# Mutating a nanobody against a winged helix-turn-helix regulator

Our target was a bacterial winged helix-turn-helix transcriptional regulator.

Target sequence: MFERCLYFNSNALVRKVNQTWKQAFKEVGLSPSHAYLLRLVIATPGLSQQMIADELNLEKSTVTRFIDKMEGEGYLTREILSNRQTREHNIYPTDKALALSDKLEAIGDRLYADMLNAVGDDDLKQLVSALRQTSEKF

Starting nanobody, numbered sequentially along the chain: QVQLVESGGGLVRPGGSLRLSCAASGSVGNIYLFGWYRQAPGKQRELVARIYMLGITNYADSVKGRFTISRDNAKNAVYLQMNSLKPEDTAVYYCNAIIREKKYKAYWGQGTQVTVSS

Structure prediction before any mutation:
């Protein structure tokens, strides 16, 4: 009935993707959203909250809430390291987050391999490319 | 011991160009962040540009479109290409690096003078 509808089909897919990702990241006790925040900060220590928001394509208020939670769980810290007079705070991973890095990346790699197997390499690449291009038009 | 050594400063006329270089030496681990800061007489030190390990950059509004930061991870070096220089760019320019040994620590160079004058 709704085969042509972008809203209907994208939401149906997202629900299944979210279920799969949520189950995969249960192994480390993190939501997929928090895991992706940690993966970004581990790969690129010292970003500001605005730069994190831009990289994750999220609202700054959402990123602040995620950072607050991850800081409270001991994964991230706010630091002033460059110029004491500016008191500029940027986001760094703790030893706890760094110790989790290999496991986080392994889960991501497994999920990608599972999608390649289920969808096929060409179909997955075309789908992801189309999603990225369509998102840019809004 | 990590040391940052800047070079490339000097005197240049308005509209001119300079290229600053900074290399980290010593027992250097991963350099997560390089930055260039500057301090003019009587002013606070301010950010000019930053570049992260994966190539993400951040520029002060006053230098966007005129300055370009880049890094060479193999040489542990950072560069600042400064074009269309103005008298207000006159300052001591400092190289900065964030390195993790046991903790995240900021390292600073000694500074190099850039003077833009007729």
């Amino acid at each position: 009935m709704f085969e042509r509808c972008l809203y209907f089909n994208s939401n149906a897919l997202v629900r299944k993707v979210n279920q799969t990702w949520k189950q995969a990241f249960k192994e480390v006790g993190l939501s997929p959203s928090h895991a992706y925040l940690l993966r970004l900060v581990i790969a690129t220590p010292g970003l500001s909250q605005q730069m994190i928001a831009d990289e994750l394509n999220l609202e700054k208020s959402t990123v602040t809430r995620f950072i607050d939670k991850m800081e409270g769980e001991g994964y991230l810290t706010r630091e002033i390291l460059s110029n004491r007079q500016t008191r500029e705070h940027n986001i760094y991973p703790t030893d706890k987050a760094l110790a989790l890095s290999d496991k986080l990346e392994a889960i991501g790699d497994r999920l990608y391999a599972d999608m390649l197997n289920a969808v096929g390499d060409d179909d997955l690449k075309q789908l992801v490319s189309a999603l990225r291009q369509t998102s840019e038009k809004f | 011991q990590v040391q940052l050594v800047e070079s490339g400063g000097g005197l240049v006329r308005p509209g001119g160009s300079l290229r600053l270089s900074c290399a980290a030496s010593g027992s250097v681990g991963n350099i997560y962040l390089f930055g260039w800061y500057r301090q003019a007489p009587g002013k606070q030190r301010e950010l000019v540009a930053r570049i992260y390990m994966l190539g993400i950059t951040n520029y002060a509004d006053s230098v966007k479109g005129r300055f370009t930061i880049s890094r060479d991870n193999a040489k542990n070096a950072v560069y600042l290409q400064m074009n269309s220089l103005k008298p207000e760019d006159t300052a001591v320019y400092y190289c900065n690096a964030i390195i993790r040994e046991k903790k995240y620590k900021a390292y600073w160079g000694q500074g190099t003078q850039v003077t833009v004058s007729s």

Every structure and effect on binding here was computed from models of the complex, not measured.

## Step 1: R100Y

Here's what R100Y did to the nanobody: it lowered predicted affinity. Neither arginine nor tyrosine at this CDR3 position gave a reliable model of the complex, so contacts could not explain the drop. The starting sequence remained our template, the best design so far.

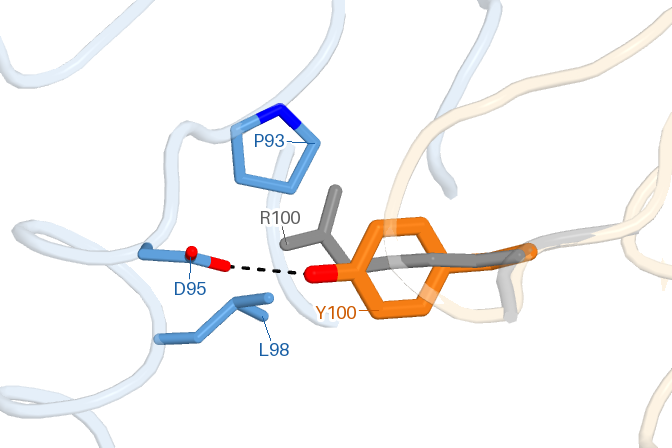
R100Y near target P93, D95 and L98, with the old side chain gray, the new one orange and target residues blue. Throughout, dashed lines are the polar contacts of just the one model drawn; the text counts only contacts that most of the models share.

## Step 2: M53W + I98L + K105Y + A106M

For M53W + I98L + K105Y + A106M, predicted affinity went sharply up. A credible complex appeared. In CDR2, W53 lay against target I42 and L98 and hydrogen-bonded to the I42 backbone. In CDR3, the binder's own L98 met target Y92, Y105 lay along target L81 to N83, and M106 paired its backbone with target L81 and N83.

Larger hydrophobic side chains and backbone pairing plausibly worked together, though we could credit no single mutation. This became the template.

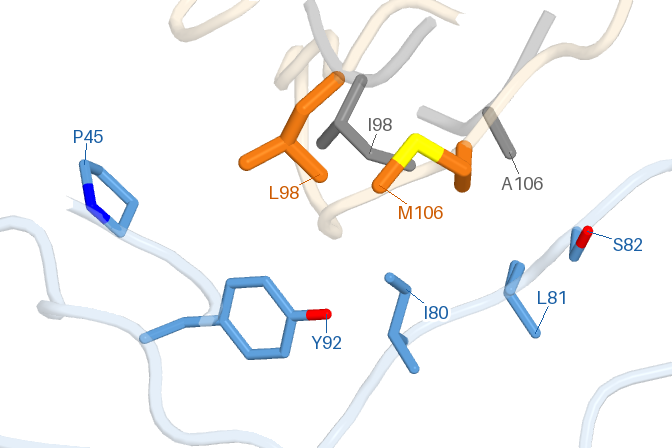
A106M and I98L with target P45, I80, L81, S82 and Y92.

## Step 3: Y32G + L33W + L54D

The consequence of Y32G + L33W + L54D was much weaker predicted binding. In the template, Y32 of CDR1 had rested on target P45, L33 had grazed it, and L54 of CDR2 had covered target A43. Now the model could not place the binder reliably. Removing a ring, adding bulk or putting a charge against a nonpolar patch could each have been responsible.

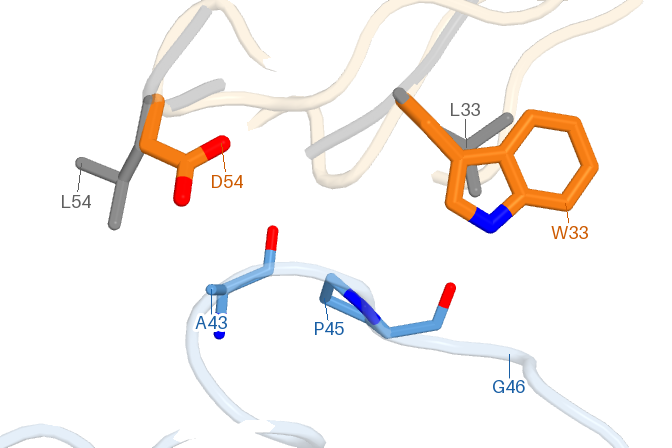
L54D and L33W, laid onto the earlier design's pose, with target A43, P45 and G46.

## Step 4: Y104F

Consider Y104F, which improved modelled binding. Y104 in CDR3 had contacted target I80, Y92 and P93 and hydrogen-bonded to the backbones of L81 and P93. F104 gave up those bonds and Y92, kept I80 and P93, and reached P45. Elsewhere, binder R100 gained target L98, while binder Y52 and I56 lost target P45 and T44, respectively.

That mixed exchange did not readily explain the gain, but the hydroxyl was evidently dispensable. We carried F104 forward.

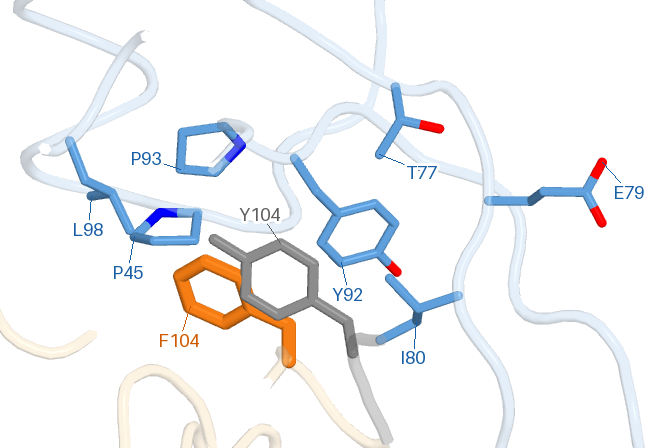
Y104F among target P45, I80, Y92 and P93.

## Step 5: L33S + K102G + F104W

The L33S + K102G + F104W variant gained a great deal of predicted affinity. W104 combined what the earlier rings had offered, contacting target P45, I80, Y92 and P93 and restoring the hydrogen bonds to the L81 and P93 backbones. An indole provides both a broad face and a hydrogen-bond donor, which seemed to suit this site.

S33 gave up leucine's contact with target G46, and position 102 made no lasting contact before or after. Meanwhile, binder Y32 reached target L98, Y52 moved from target G46 and L47 to P45, and W53 regained its bond to target I42. Tryptophan was not tested alone, and all three mutations entered the template.

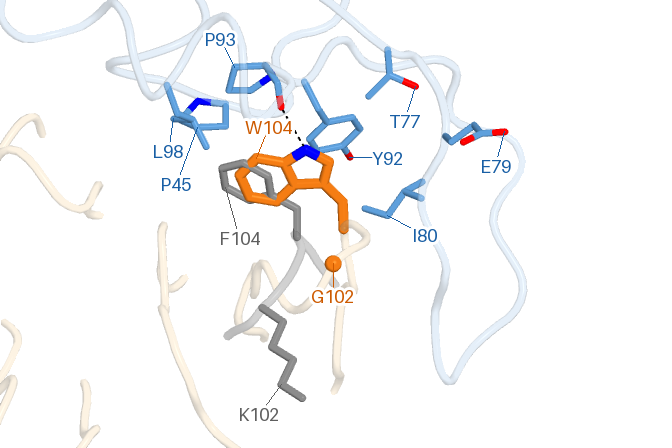
F104W and K102G, with target P45, I80, Y92 and P93.

## Step 6: N30K + Y105E + M106D

Here's what N30K + Y105E + M106D did: it reduced predicted affinity. Position 30 stayed off the interface, and E105 lost tyrosine's contact with target L81. D106 formed a salt bridge with target R84, but lost methionine's contact with I80 and the backbone pairing with L81 and N83.

The binder also shifted, bringing its R50 near the like-charged target R84. The new salt bridge apparently could not make up for these costs.

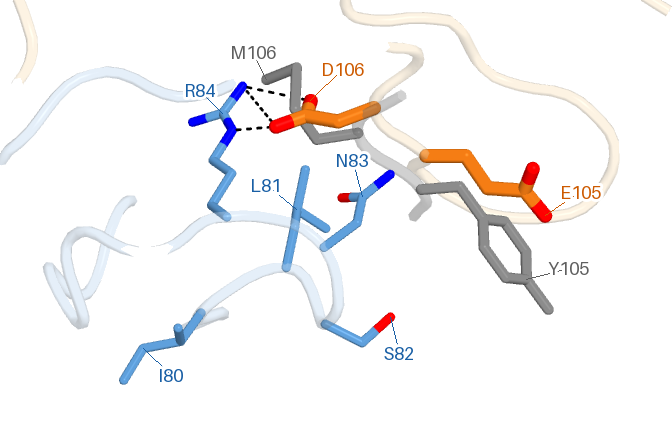
M106D and Y105E beside target I80 through R84.

## Step 7: Y52R + I56L + Y107W

With Y52R + I56L + Y107W, computed affinity went far down. R52 kept target T44 but lost P45, L56 let go of T44, and W107 met target N83 just as tyrosine had. Binder W53 also came away from target I42. The damage seemed concentrated in CDR2, where arginine may have been a poor substitute for a flat ring against proline.

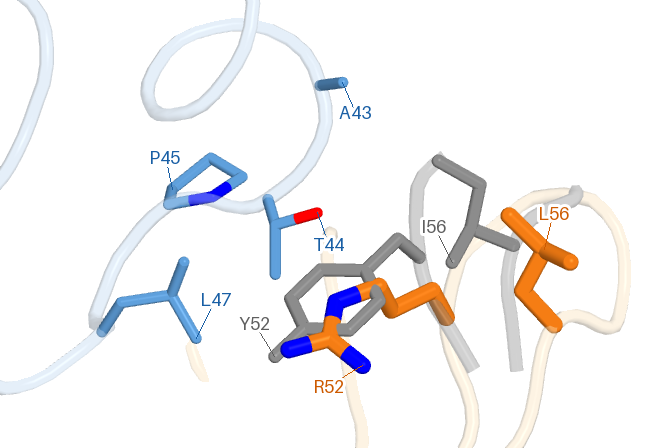
Y52R and I56L near target A43, T44, P45 and L47.

## Step 8: L98I + Y105F + Y107T

The predicted consequence of L98I + Y105F + Y107T was greatly weakened binding. Binder I98 kept target Y92 but lost P45, F105 only brushed target L81, and the smaller T107 lost target N83. The binder shifted, and W53 lost its hydrogen bond to target I42. Even modest changes of shape, taken together, seemed enough to unseat CDR3.

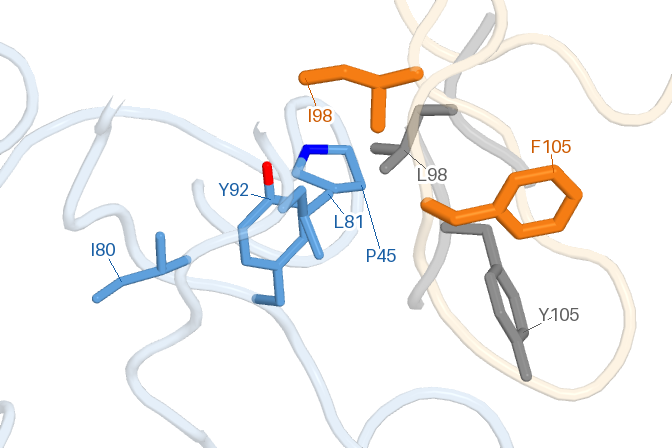
L98I and Y105F with target P45, I80, L81 and Y92.

## Step 9: L54I

Consider L54I, which left predicted binding about where it was. Isoleucine covered target A43 as leucine had, and neighboring W53 added a hydrogen bond to the A43 backbone. Either branched hydrocarbon apparently served here, and the template kept leucine.

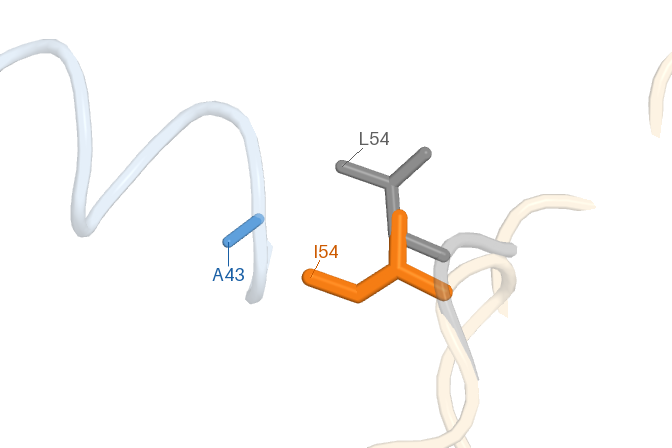
L54I beside target A43.

## Step 10: Y32K + L54V + R100G

The Y32K + L54V + R100G variant lost much of its predicted affinity. K32 abandoned target P45 and L98, the shorter V54 no longer reached target A43, and G100 removed arginine's salt bridge with target D95. W53 lost target I42 too. New contacts from the binder's framework, Y37 to target E88 and W108 to target S82, apparently did not compensate.

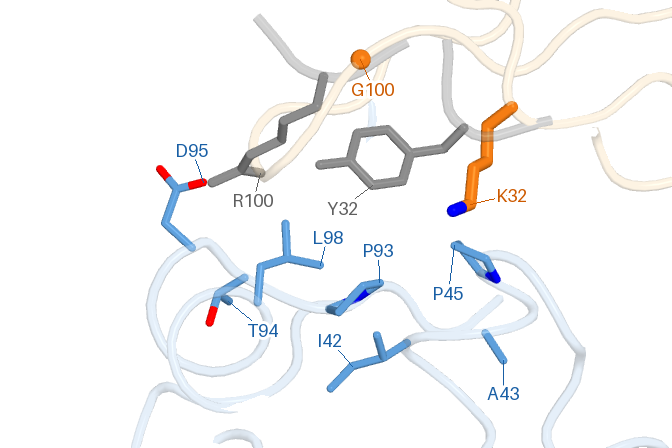
Y32K and R100G with target P45, D95 and L98.

## Step 11: Y52M + W53L + L54R + R100H

Here's what Y52M + W53L + L54R + R100H did: it cut modelled affinity sharply. M52 held target T44 but not P45. L53, lacking the indole's size and donor, lost target I42, and R54 left target A43. H100 hydrogen-bonded to target D95 in place of the salt bridge. Stripping CDR2 of its rings was a likely cause, though the mutations were not separated.

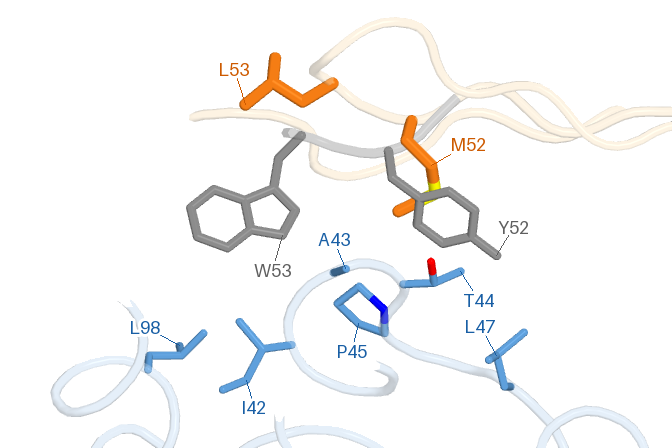
Y52M and W53L along target I42 through P45.

## Step 12: Y32W + Y52L + I56L

For Y32W + Y52L + I56L, predicted affinity was again far down. W32 kept target P45 but lost target L98, L52 kept only T44, and L56 scarcely reached T44. Binder W53 and L54 also slipped off target I42 and A43. All the replacements were hydrophobic, which suggested that this patch needed particular shapes as well.

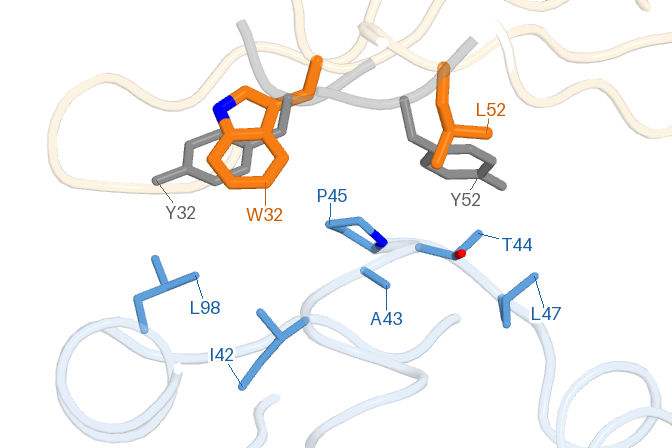
Y32W and Y52L near target T44, P45 and L98.

## Step 13: E101Q

The consequence of E101Q was essentially preserved binding in the model. Neither residue made a lasting target contact, so this CDR3 charge seemed to matter little. The template kept glutamate.

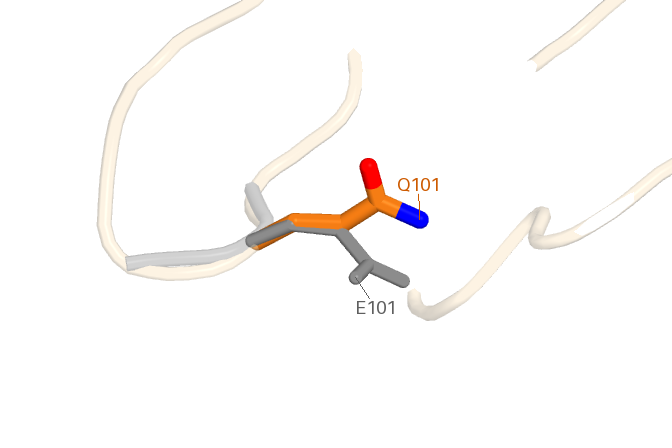
E101Q, with no target residue close enough to draw.

## Step 14: W53S + R100Y + W104F + Y105E

Consider W53S + R100Y + W104F + Y105E, which greatly worsened predicted binding. S53 traded target I42 for a hydrogen bond to the A43 backbone. Y100 touched target L98 and hydrogen-bonded to D95, without a salt bridge. F104 lost target I80 and the hydrogen bonds, and E105 lost target L81. The binder shifted, plausibly because both loops had surrendered aromatic surface.

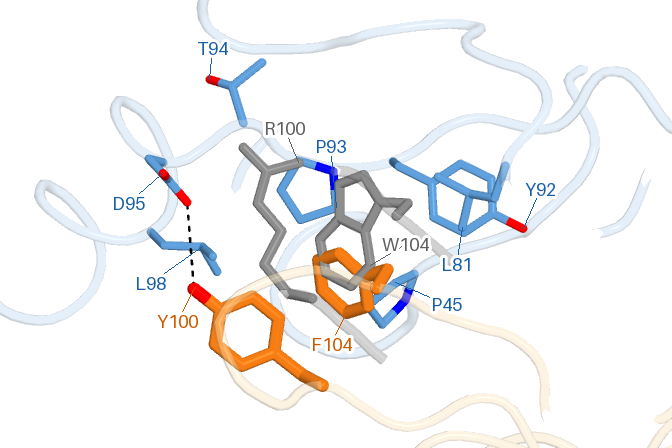
W104F and R100Y with target P45, Y92, P93, D95 and L98.

## Step 15: Y32E + Y52S + K103R + W104F

The Y32E + Y52S + K103R + W104F variant suffered a large loss of predicted affinity. No dependable complex remained. K103 had only skimmed target L81, whereas Y32, Y52 and W104 had all surrounded target P45. Removing or shrinking those rings together seemed the likelier cause.

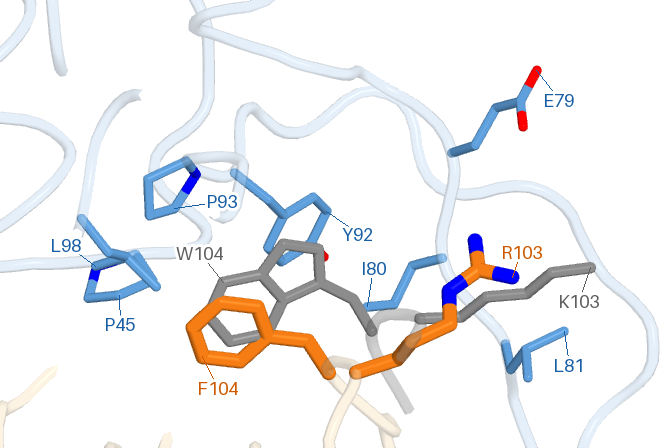
W104F and K103R with target P45, I80, L81, Y92 and P93.

## Step 16: W104F + Y105L + Y107F

Here's what W104F + Y105L + Y107F did: it lowered predicted affinity substantially. L105 and F107 still met target L81 and N83, and binder R100 gained target L98. But F104 retained only target P93, losing P45, I80, Y92 and the hydrogen bonds. That pointed toward the tryptophan, although phenylalanine had served in step 4 and its changed neighbors may have contributed here.

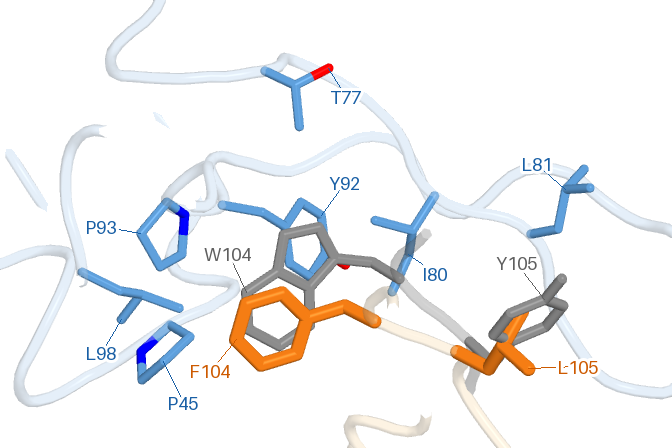
W104F and Y105L with target P45, I80, L81, Y92 and P93.

## The resulting design

The best design came from step 5, with a confidently modelled interface and far better predicted binding than the start. It carried L33S + M53W + I98L + K102G + Y104W + K105Y + A106M.

Final sequence: QVQLVESGGGLVRPGGSLRLSCAASGSVGNIYSFGWYRQAPGKQRELVARIYWLGITNYADSVKGRFTISRDNAKNAVYLQMNSLKPEDTAVYYCNALIREGKWYMYWGQGTQVTVSS

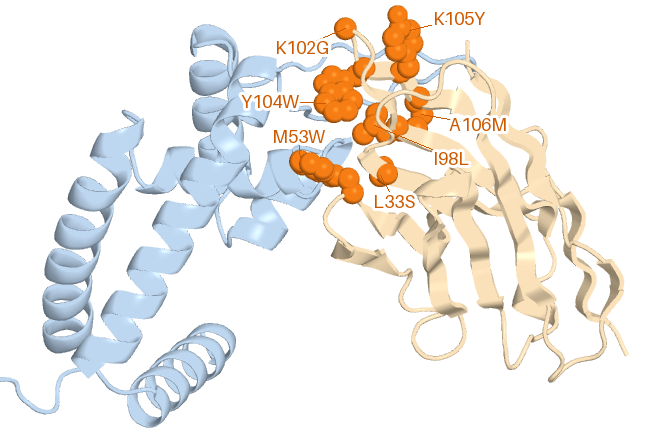
The whole final complex, with the target pale blue, the binder pale orange and side chains that differ from the start as orange spheres.

## What this target wants from a binder

The predictions favored enclosing target P45 with the binder's Y32, Y52, L98 and W104, with that tryptophan also bridging to target I80, Y92 and P93. Along target I42 to T44, they favored tryptophan at binder position 53, leucine or isoleucine at 54, and isoleucine at 56.

Along target I80 to R84, they favored backbone hydrogen bonds from binder residues 104, 106, 108 and 109, supported by the side chains of Y105, M106 and Y107. Binder R100 supplied a positive charge for target D95, while position 101 accepted glutamate or glutamine.

They disfavored designs that shrank the central rings, put charges at binder positions 32, 52 or 54, or placed acids at 105 and 106. Most of these preferences came from combined mutations, so they say more about each patch than about any single residue.